Researcher: The target is an Sm domain-containing protein from a Candidatus Verstraetearchaeota archaeon: MPRRKLEESAAAKLKRYINKQVEVHLIDGKTIQGILSQVDEEFLNIFLEEAKDGQGRYLPAVFVSGGSISYVSVLPSTEDITRQENLEEKVLELLRGNSDLTISEIAKLLNETPSKIRSVISKLRRSGLIDSRSFKVR

The starting design is a 72-residue minibinder: MIEIRARSKEEALAAIQRMIARALRLAEAGDDHDADHGRAIAYLAYALRFFLQFLERVDIDEIYIYIPEVPN

Predicted complex (target, then binder):
Amino acid sequence: MPRRKLEESAAAKLKRYINKQVEVHLIDGKTIQGILSQVDEEFLNIFLEEAKDGQGRYLPAVFVSGGSISYVSVLPSTEDITRQENLEEKVLELLRGNSDLTISEIAKLLNETPSKIRSVISKLRRSGLIDSRSFKVR
Amino acid sequence: MIEIRARSKEEALAAIQRMIARALRLAEAGDDHDADHGRAIAYLAYALRFFLQFLERVDIDEIYIYIPEVPN
Repeated sequence: MPRRKLEESAAAKLKRYINKQVEVHLIDGKTIQGILSQVDEEFLNIFLEEAKDGQGRYLPAVFVSGGSISYVSVLPSTEDITRQENLEEKVLELLRGNSDLTISEIAKLLNETPSKIRSVISKLRRSGLIDSRSFKVR
Repeated sequence: MIEIRARSKEEALAAIQRMIARALRLAEAGDDHDADHGRAIAYLAYALRFFLQFLERVDIDEIYIYIPEVPN
């Protein structure tokens, strides 16, 4: 029988995202966005800082009991957003120079994974910046 | 769901202590069902007290606390 892997608790998984922006979905359907500051491993209680509720009310500090949580989403940081935007510009510039490049070639040129480049291409198509059926820049 | 607004760390601790006291009274006064809910609420309140010690490290004027409603 295969050895049962050590299973990581939900709290331990969420702790990886301390200091990241999260969106907490409460059991009553309300949401709170804020910076994840603490996670309680025993009860999955969480603490948020600089939070906002769904009405835009500023909540400087928030404690959310684990029993009030439906689920938690991790949001992109400002640094991640800037990095994504910079990558999008680099992909566009490459495609302006050669629209025959493949996703694999773009990934190699930019030192990124093909999966990441595919995601960028999909976003550029949805934004109307490249053609929906080719890589031609509009 | 219950939202508690505390305007200081002392108010947050006092609110948690009142919730602990209420949960323990429900556990003592209730039958099997009420006692189980009271114990769960008491454990939640102990976790809240633990998080309030973290608040001593930050300069926060107020805190919002979200806990589930106590079942009937």

How does it sit?

Modeller: Its second strand pairs with the target strand around Phe63, through backbone hydrogen bonds from binder Tyr64 and Tyr66. Its second helix covers target Phe43, Phe47 and Phe63. All structures and outcomes here are predicted, not measured, so real binding may differ.

Researcher: What do the binder mutations Tyr66→Asp and Ile67→Val do?

Modeller: They are computed to be strongly unfavorable, leaving no reliable pose. Tyr66 lies against target Leu26, Ile32, Val62 and Val64, a hydrophobic patch that probably suits a charged aspartate poorly. Ile67 only grazes the target, though its role isn't isolated.

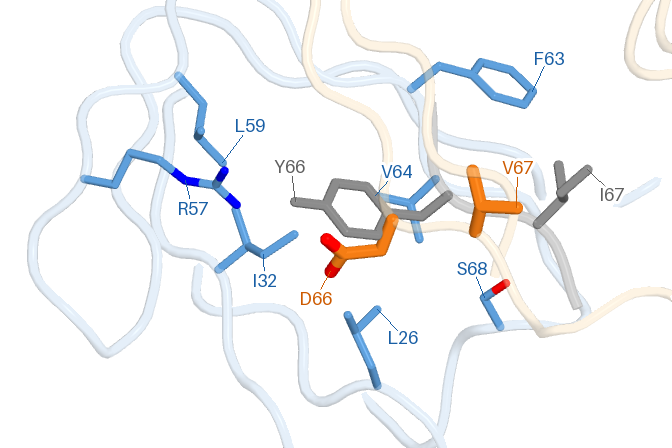
Tyr66→Asp and Ile67→Val are overlaid on the earlier pose near target Leu26, Ile32 and Val64, with old side chains gray, new ones orange and target residues blue. Throughout, dashed lines are the polar contacts of just the one model drawn; the text goes by what most predictions agree on, which may be fewer bonds.

Researcher: And Phe51→Tyr with Tyr64→Glu?

Modeller: This candidate is computed to be highly unfavorable, and its placement is uncertain. A hydroxyl may fit badly where Phe51 meets target Phe47 and Phe63, while glutamate removes the ring resting on target Leu59.

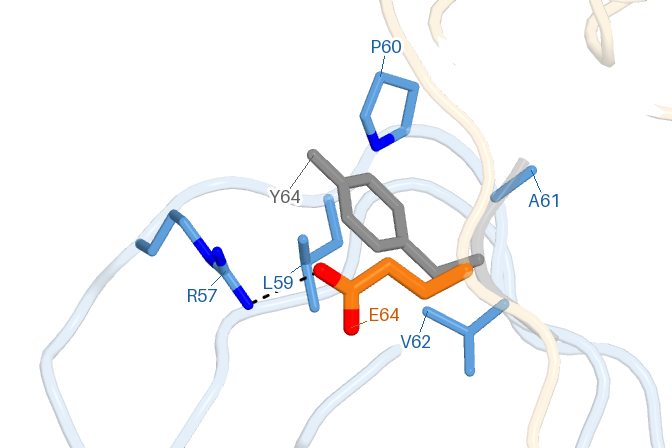
Tyr64→Glu is shown near target Leu59, Pro60 and Ala61.

Researcher: What about Phe54→Ala and Tyr66→His?

Modeller: The pair is computed to be very unfavorable, with no dependable pose. Alanine gives up the ring against target Gln38 and Phe47, and histidine offers the Leu26 patch a smaller, more polar ring. Either could matter.

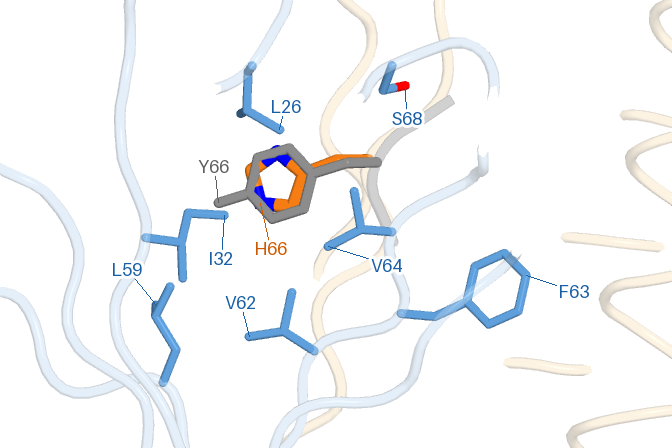
Tyr66→His is shown near target Leu26, Ile32 and Val64.

Researcher: How do Phe51→Leu and Phe54→Tyr fare?

Modeller: They are computed to be strongly favorable, and this candidate becomes the current lead. Leu51 keeps target Phe47 and Phe63 but lets go of Gln38 through Asp40 and Asn45, while Tyr54 retains its predecessor's partners. Binder Phe50 now reaches target Phe47, and binder Ile67 gains a backbone hydrogen bond to target Ser68. The smaller leucine may let the helix settle better, though neither mutation is isolated.

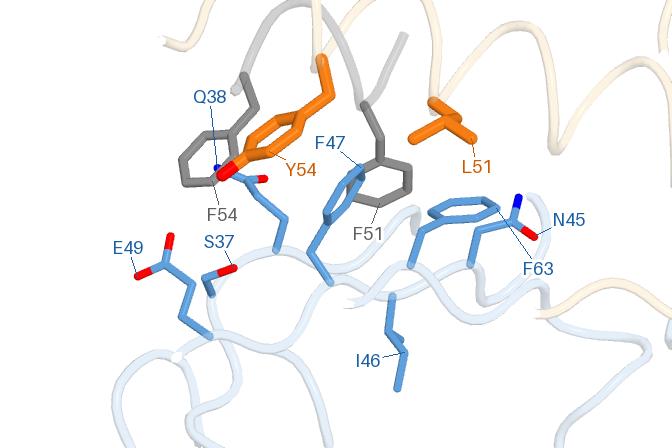
Phe51→Leu and Phe54→Tyr are shown with target Gln38, Phe47 and Phe63.

Researcher: From there, Leu51→Arg and Glu62→Met?

Modeller: The result is computed to be sharply unfavorable. Arg51 loses leucine's close fit to the target phenylalanines, and Met62 only brushes target Pro60 and Ala61. The binder shifts, bringing its Arg5 near the like-charged target Arg57. Position 51 seems a poor place for a charge.

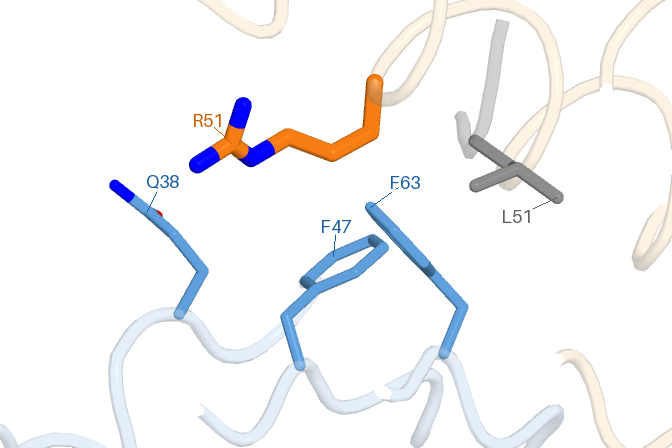
Leu51→Arg is shown with target Gln38, Phe47 and Phe63.

Researcher: What follows from Ala47→Gly and Ile63→Leu?

Modeller: These are computed to be heavily unfavorable. Glycine loses alanine's contact with target Phe63 and may loosen the helix. Leu63 adds target Val62 to its Ala61 contact, but backbone hydrogen bonds to target Ser65 and Ser68 disappear, suggesting a disturbed strand.

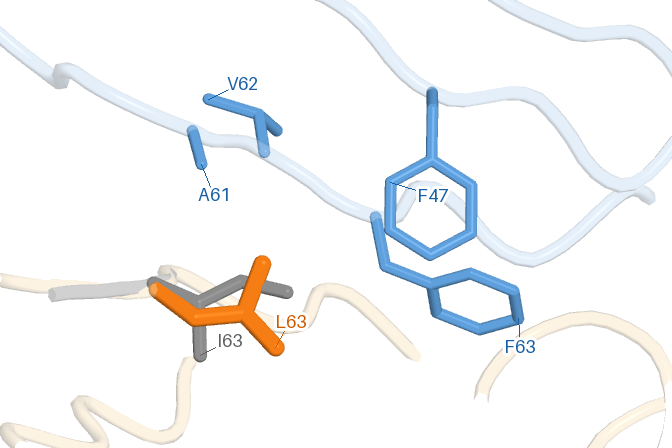
Ile63→Leu is shown near target Phe47, Ala61 and Val62.

Researcher: How about Phe50→Tyr with Leu52→Arg?

Modeller: This combination is computed to be favorable and becomes the current lead. Tyr50 keeps the ring's contacts with target Asp40, Asn45, Phe47 and Phe63, and adds hydrogen bonds to target Gln38 and the Asp40 backbone. Binder Tyr46 also gains a hydrogen bond to that aspartate. Position 52 has no lasting target contact either way, so the new hydroxyl is the likelier, though unproven, cause.

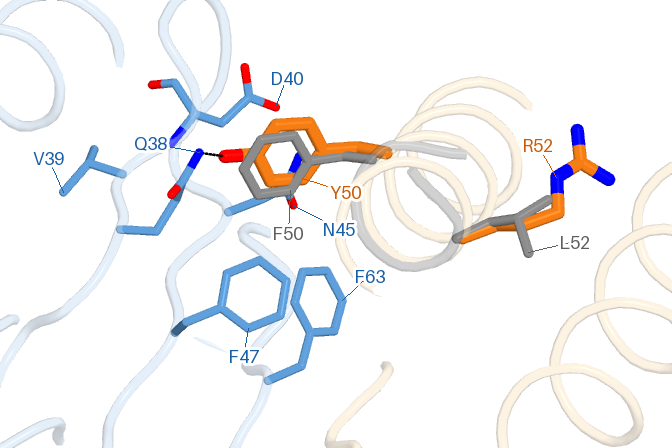
Phe50→Tyr and Leu52→Arg are shown with target Gln38, Asp40 and Phe47.

Researcher: And Ile41→Val with Ala42→Ile?

Modeller: They are computed to be roughly neutral, so the current lead stays. Neither position engages the target before or after. Binder Tyr46 loses its hold on target Asp40, which suggests that contact is dispensable.

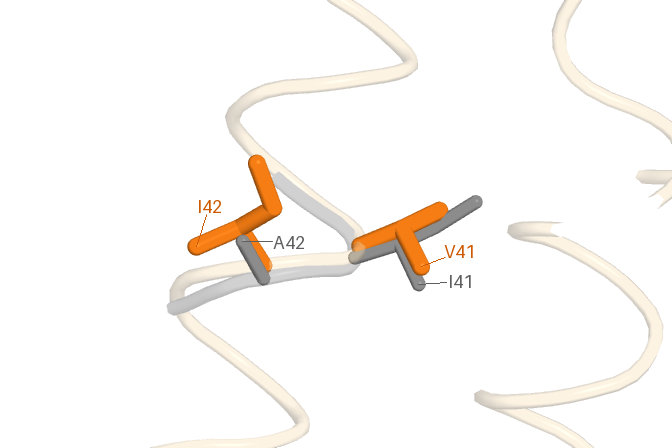
Ile41→Val and Ala42→Ile are shown with no target residue close enough to draw.

Researcher: What happens with Ala47→Leu and Glu62→Ile?

Modeller: That candidate is computed to be markedly unfavorable. The new residues still touch target Phe63 and Pro60 respectively, but binder Tyr50 loses target Asn45, and binder Ile63 loses target Val62. Leucine may crowd the interface, although these modest changes don't fully explain the drop.

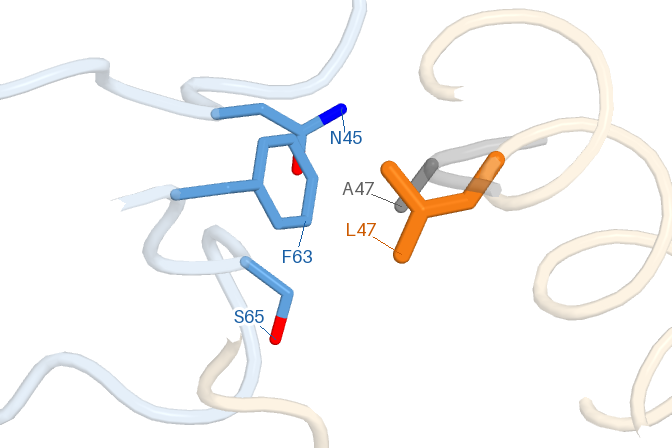
Ala47→Leu is shown near target Asn45, Phe63 and Ser65.

Researcher: Leu51→Glu together with Tyr64→Glu?

Modeller: Strongly unfavorable is the computed verdict, and no trustworthy pose emerges. Carboxylates replace the leucine on target Phe47 and Phe63 and the ring on target Leu59 and Pro60. Burying them would probably cost hydration with little in return.

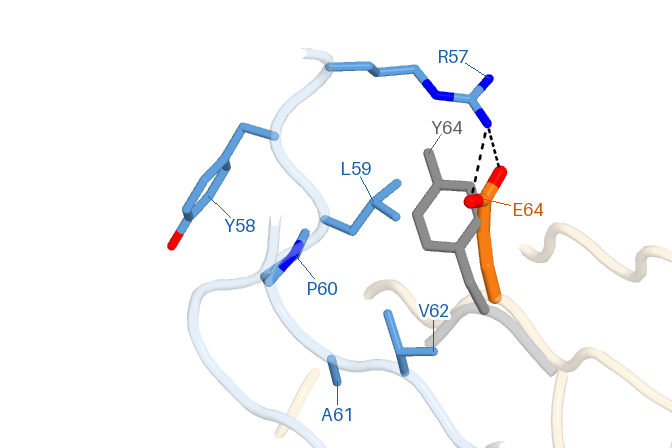
Tyr64→Glu is shown near target Arg57, Leu59 and Pro60.

Researcher: What of Arg39→Lys and Ala47→Ser?

Modeller: They are computed to be unfavorable. Position 39 stays clear of the target. Ser47 trades contact with target Phe63 for a hydrogen bond to target Asn45, while binder Tyr50 loses Phe63 and binder Tyr46 loses Asp40. The polar gain apparently doesn't repay the lost packing.

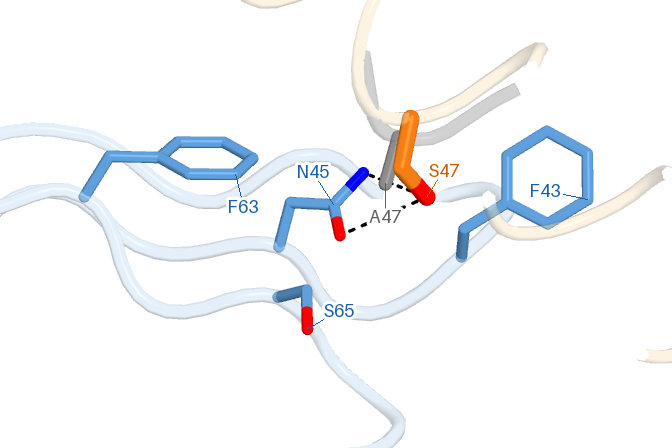
Ala47→Ser is shown with target Asn45 and Phe63.

Researcher: How does Ile65→Trp with Pro68→Ile come out?

Modeller: It is computed to be very unfavorable, without a credible binding arrangement. Ile65 only skims target Phe63, so tryptophan's bulk might upset the binder's own packing. Replacing the proline against target Gly67 may also loosen the strand's end.

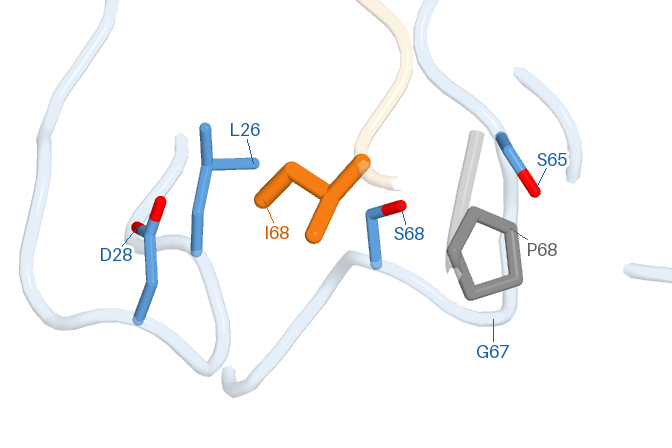
Pro68→Ile is shown near target Ser65, Gly67 and Ser68.

Researcher: And Glu62→Gln with Ile67→Thr?

Modeller: The effect is computed to be strongly unfavorable. Gln62 still meets target Pro60, and Thr67 keeps the backbone hydrogen bond to target Ser68. Binder Tyr66 gains target Leu59, and binder Tyr46 leaves target Asp40. The contacts don't account for so large a decline.

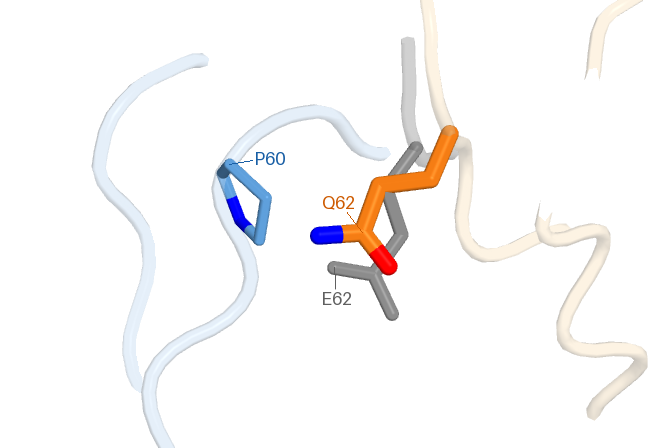
Glu62→Gln is shown beside target Pro60.

Researcher: What about Ile60→Gln and Glu62→Tyr?

Modeller: Together they are computed to be highly unfavorable, and the binder has no well-defined placement. Ile60 makes no persistent target contact in the current lead, and Glu62 rests on target Pro60. The loop leading into the pairing strand may be sensitive, but that is conjecture.

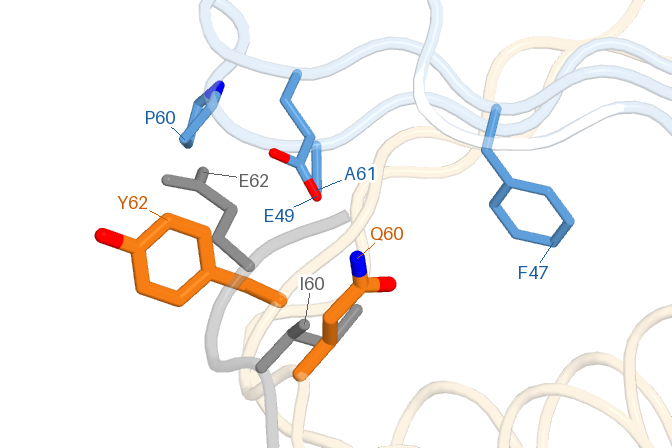
Ile60→Gln and Glu62→Tyr are shown near target Phe47, Pro60 and Ala61.

Researcher: Ala42→Ile with Tyr46→Gly?

Modeller: This is computed to be severely unfavorable. Glycine gives up target Asp40 and scarcely reaches target Phe43, and binder Tyr50 loses target Phe63. Ile42 stays off the interface and was tolerated earlier, which points to the missing ring or a more flexible helix.

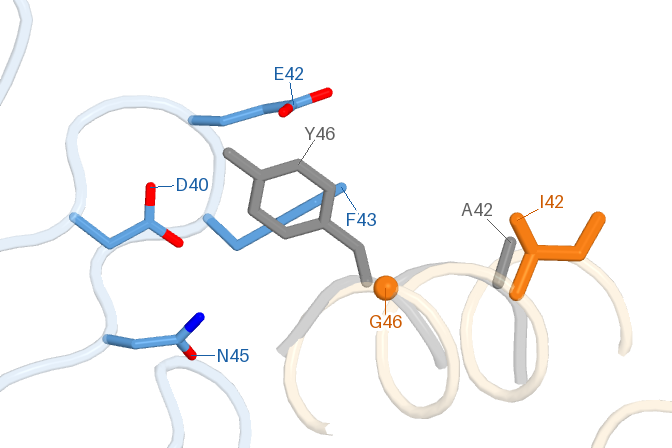
Ala42→Ile and Tyr46→Gly are shown with target Asp40 and Phe43.

Researcher: How do Tyr46→Phe and Ile65→Val compare with the current lead?

Modeller: They are computed to be far less favorable. Phe46 keeps target Phe43 but loses Asp40, while Val65 sits more closely on target Phe63. The Asp40 contact vanished earlier without harm, so the missing hydroxyl is an incomplete explanation, and valine may contribute.

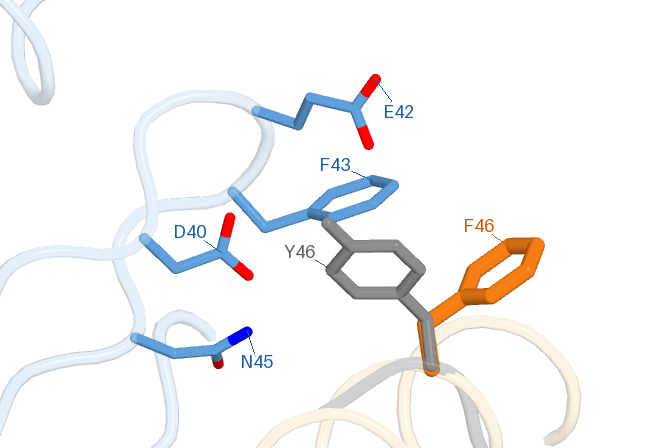
Tyr46→Phe is shown with target Asp40 and Phe43.

Researcher: And Tyr46→Gly with Tyr54→His?

Modeller: The two are computed to be decidedly unfavorable. Gly46 hardly meets target Phe43 and Asn45, while His54 loses target Phe47 and only grazes Gln38. Binder Tyr43 picks up target Gly66 and Gly67, apparently too little to replace the larger rings.

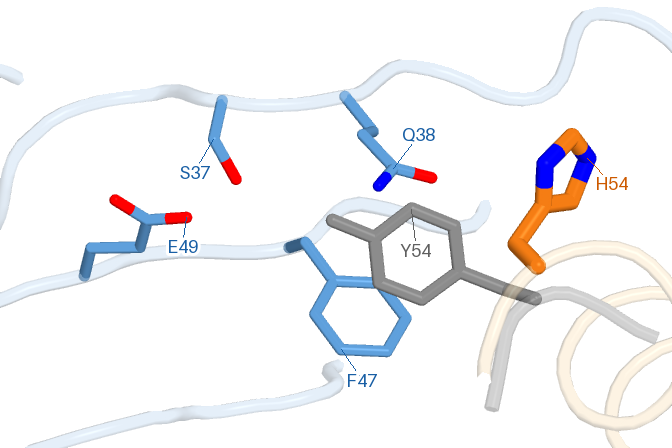
Tyr54→His is shown with target Gln38 and Phe47.

Researcher: What do Arg39→Tyr and Ile63→Ala do?

Modeller: They are computed to be strongly unfavorable, with the pose left unresolved. Arg39 has no regular target partner, whereas Ile63 lies against target Ala61 and Val62. Shortening it probably removes support for the paired strand, though tyrosine's effect can't be separated.

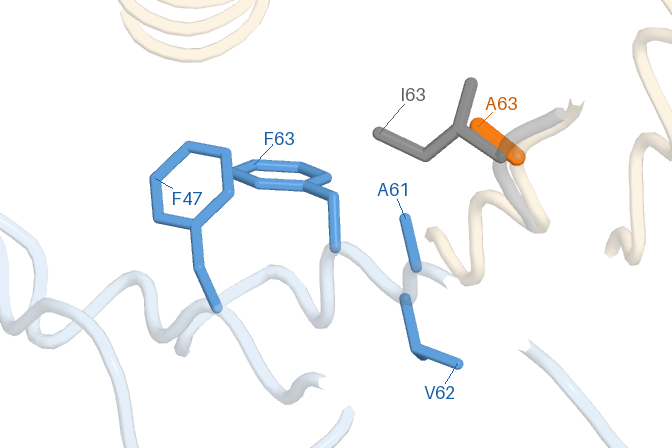
Ile63→Ala is shown near target Phe47, Ala61 and Val62.

Researcher: Which design is best overall?

Modeller: The one carrying Phe50→Tyr, Phe51→Leu, Leu52→Arg and Phe54→Tyr. It is computed to be much more favorable than the start, with a confidently predicted interface.

Its sequence is: MIEIRARSKEEALAAIQRMIARALRLAEAGDDHDADHGRAIAYLAYALRYLRQYLERVDIDEIYIYIPEVPN

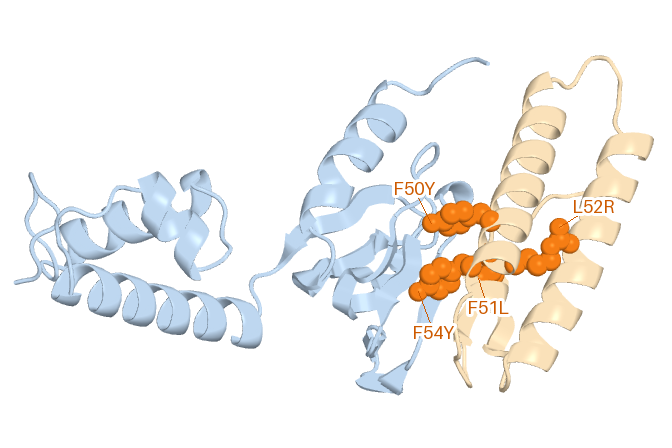
The final complex shows the target in pale blue and the binder in pale orange, with side chains that differ from the start as orange spheres.

Researcher: So what does this target want from a binder?

Modeller: The predictions favor a strand paired along target Ala61 to Ser65, with large hydrophobic side chains supporting it: binder Ile63 on target Ala61 and Val62, binder Tyr64 on target Leu59 and Pro60, and binder Tyr66 on the patch around target Leu26.

On the helix, they favor a small nonpolar alanine at 47 against target Phe63, and leucine at 51 against target Phe47 and Phe63. Tyrosines at 46, 50 and 54 suit the border where the target's aromatic rings meet its polar Gln38 and Asp40, with Tyr50 both packing and hydrogen bonding.

They argue against charges at binder positions 51, 64 and 66, glycine at 46 or 47, and shrinking the side chains at 54 or 63. Binder Glu62 is worth keeping, since every candidate replacing it fares much worse, while 41 and 42 appear tolerant. Because mutations come in pairs, each single-position preference remains an inference.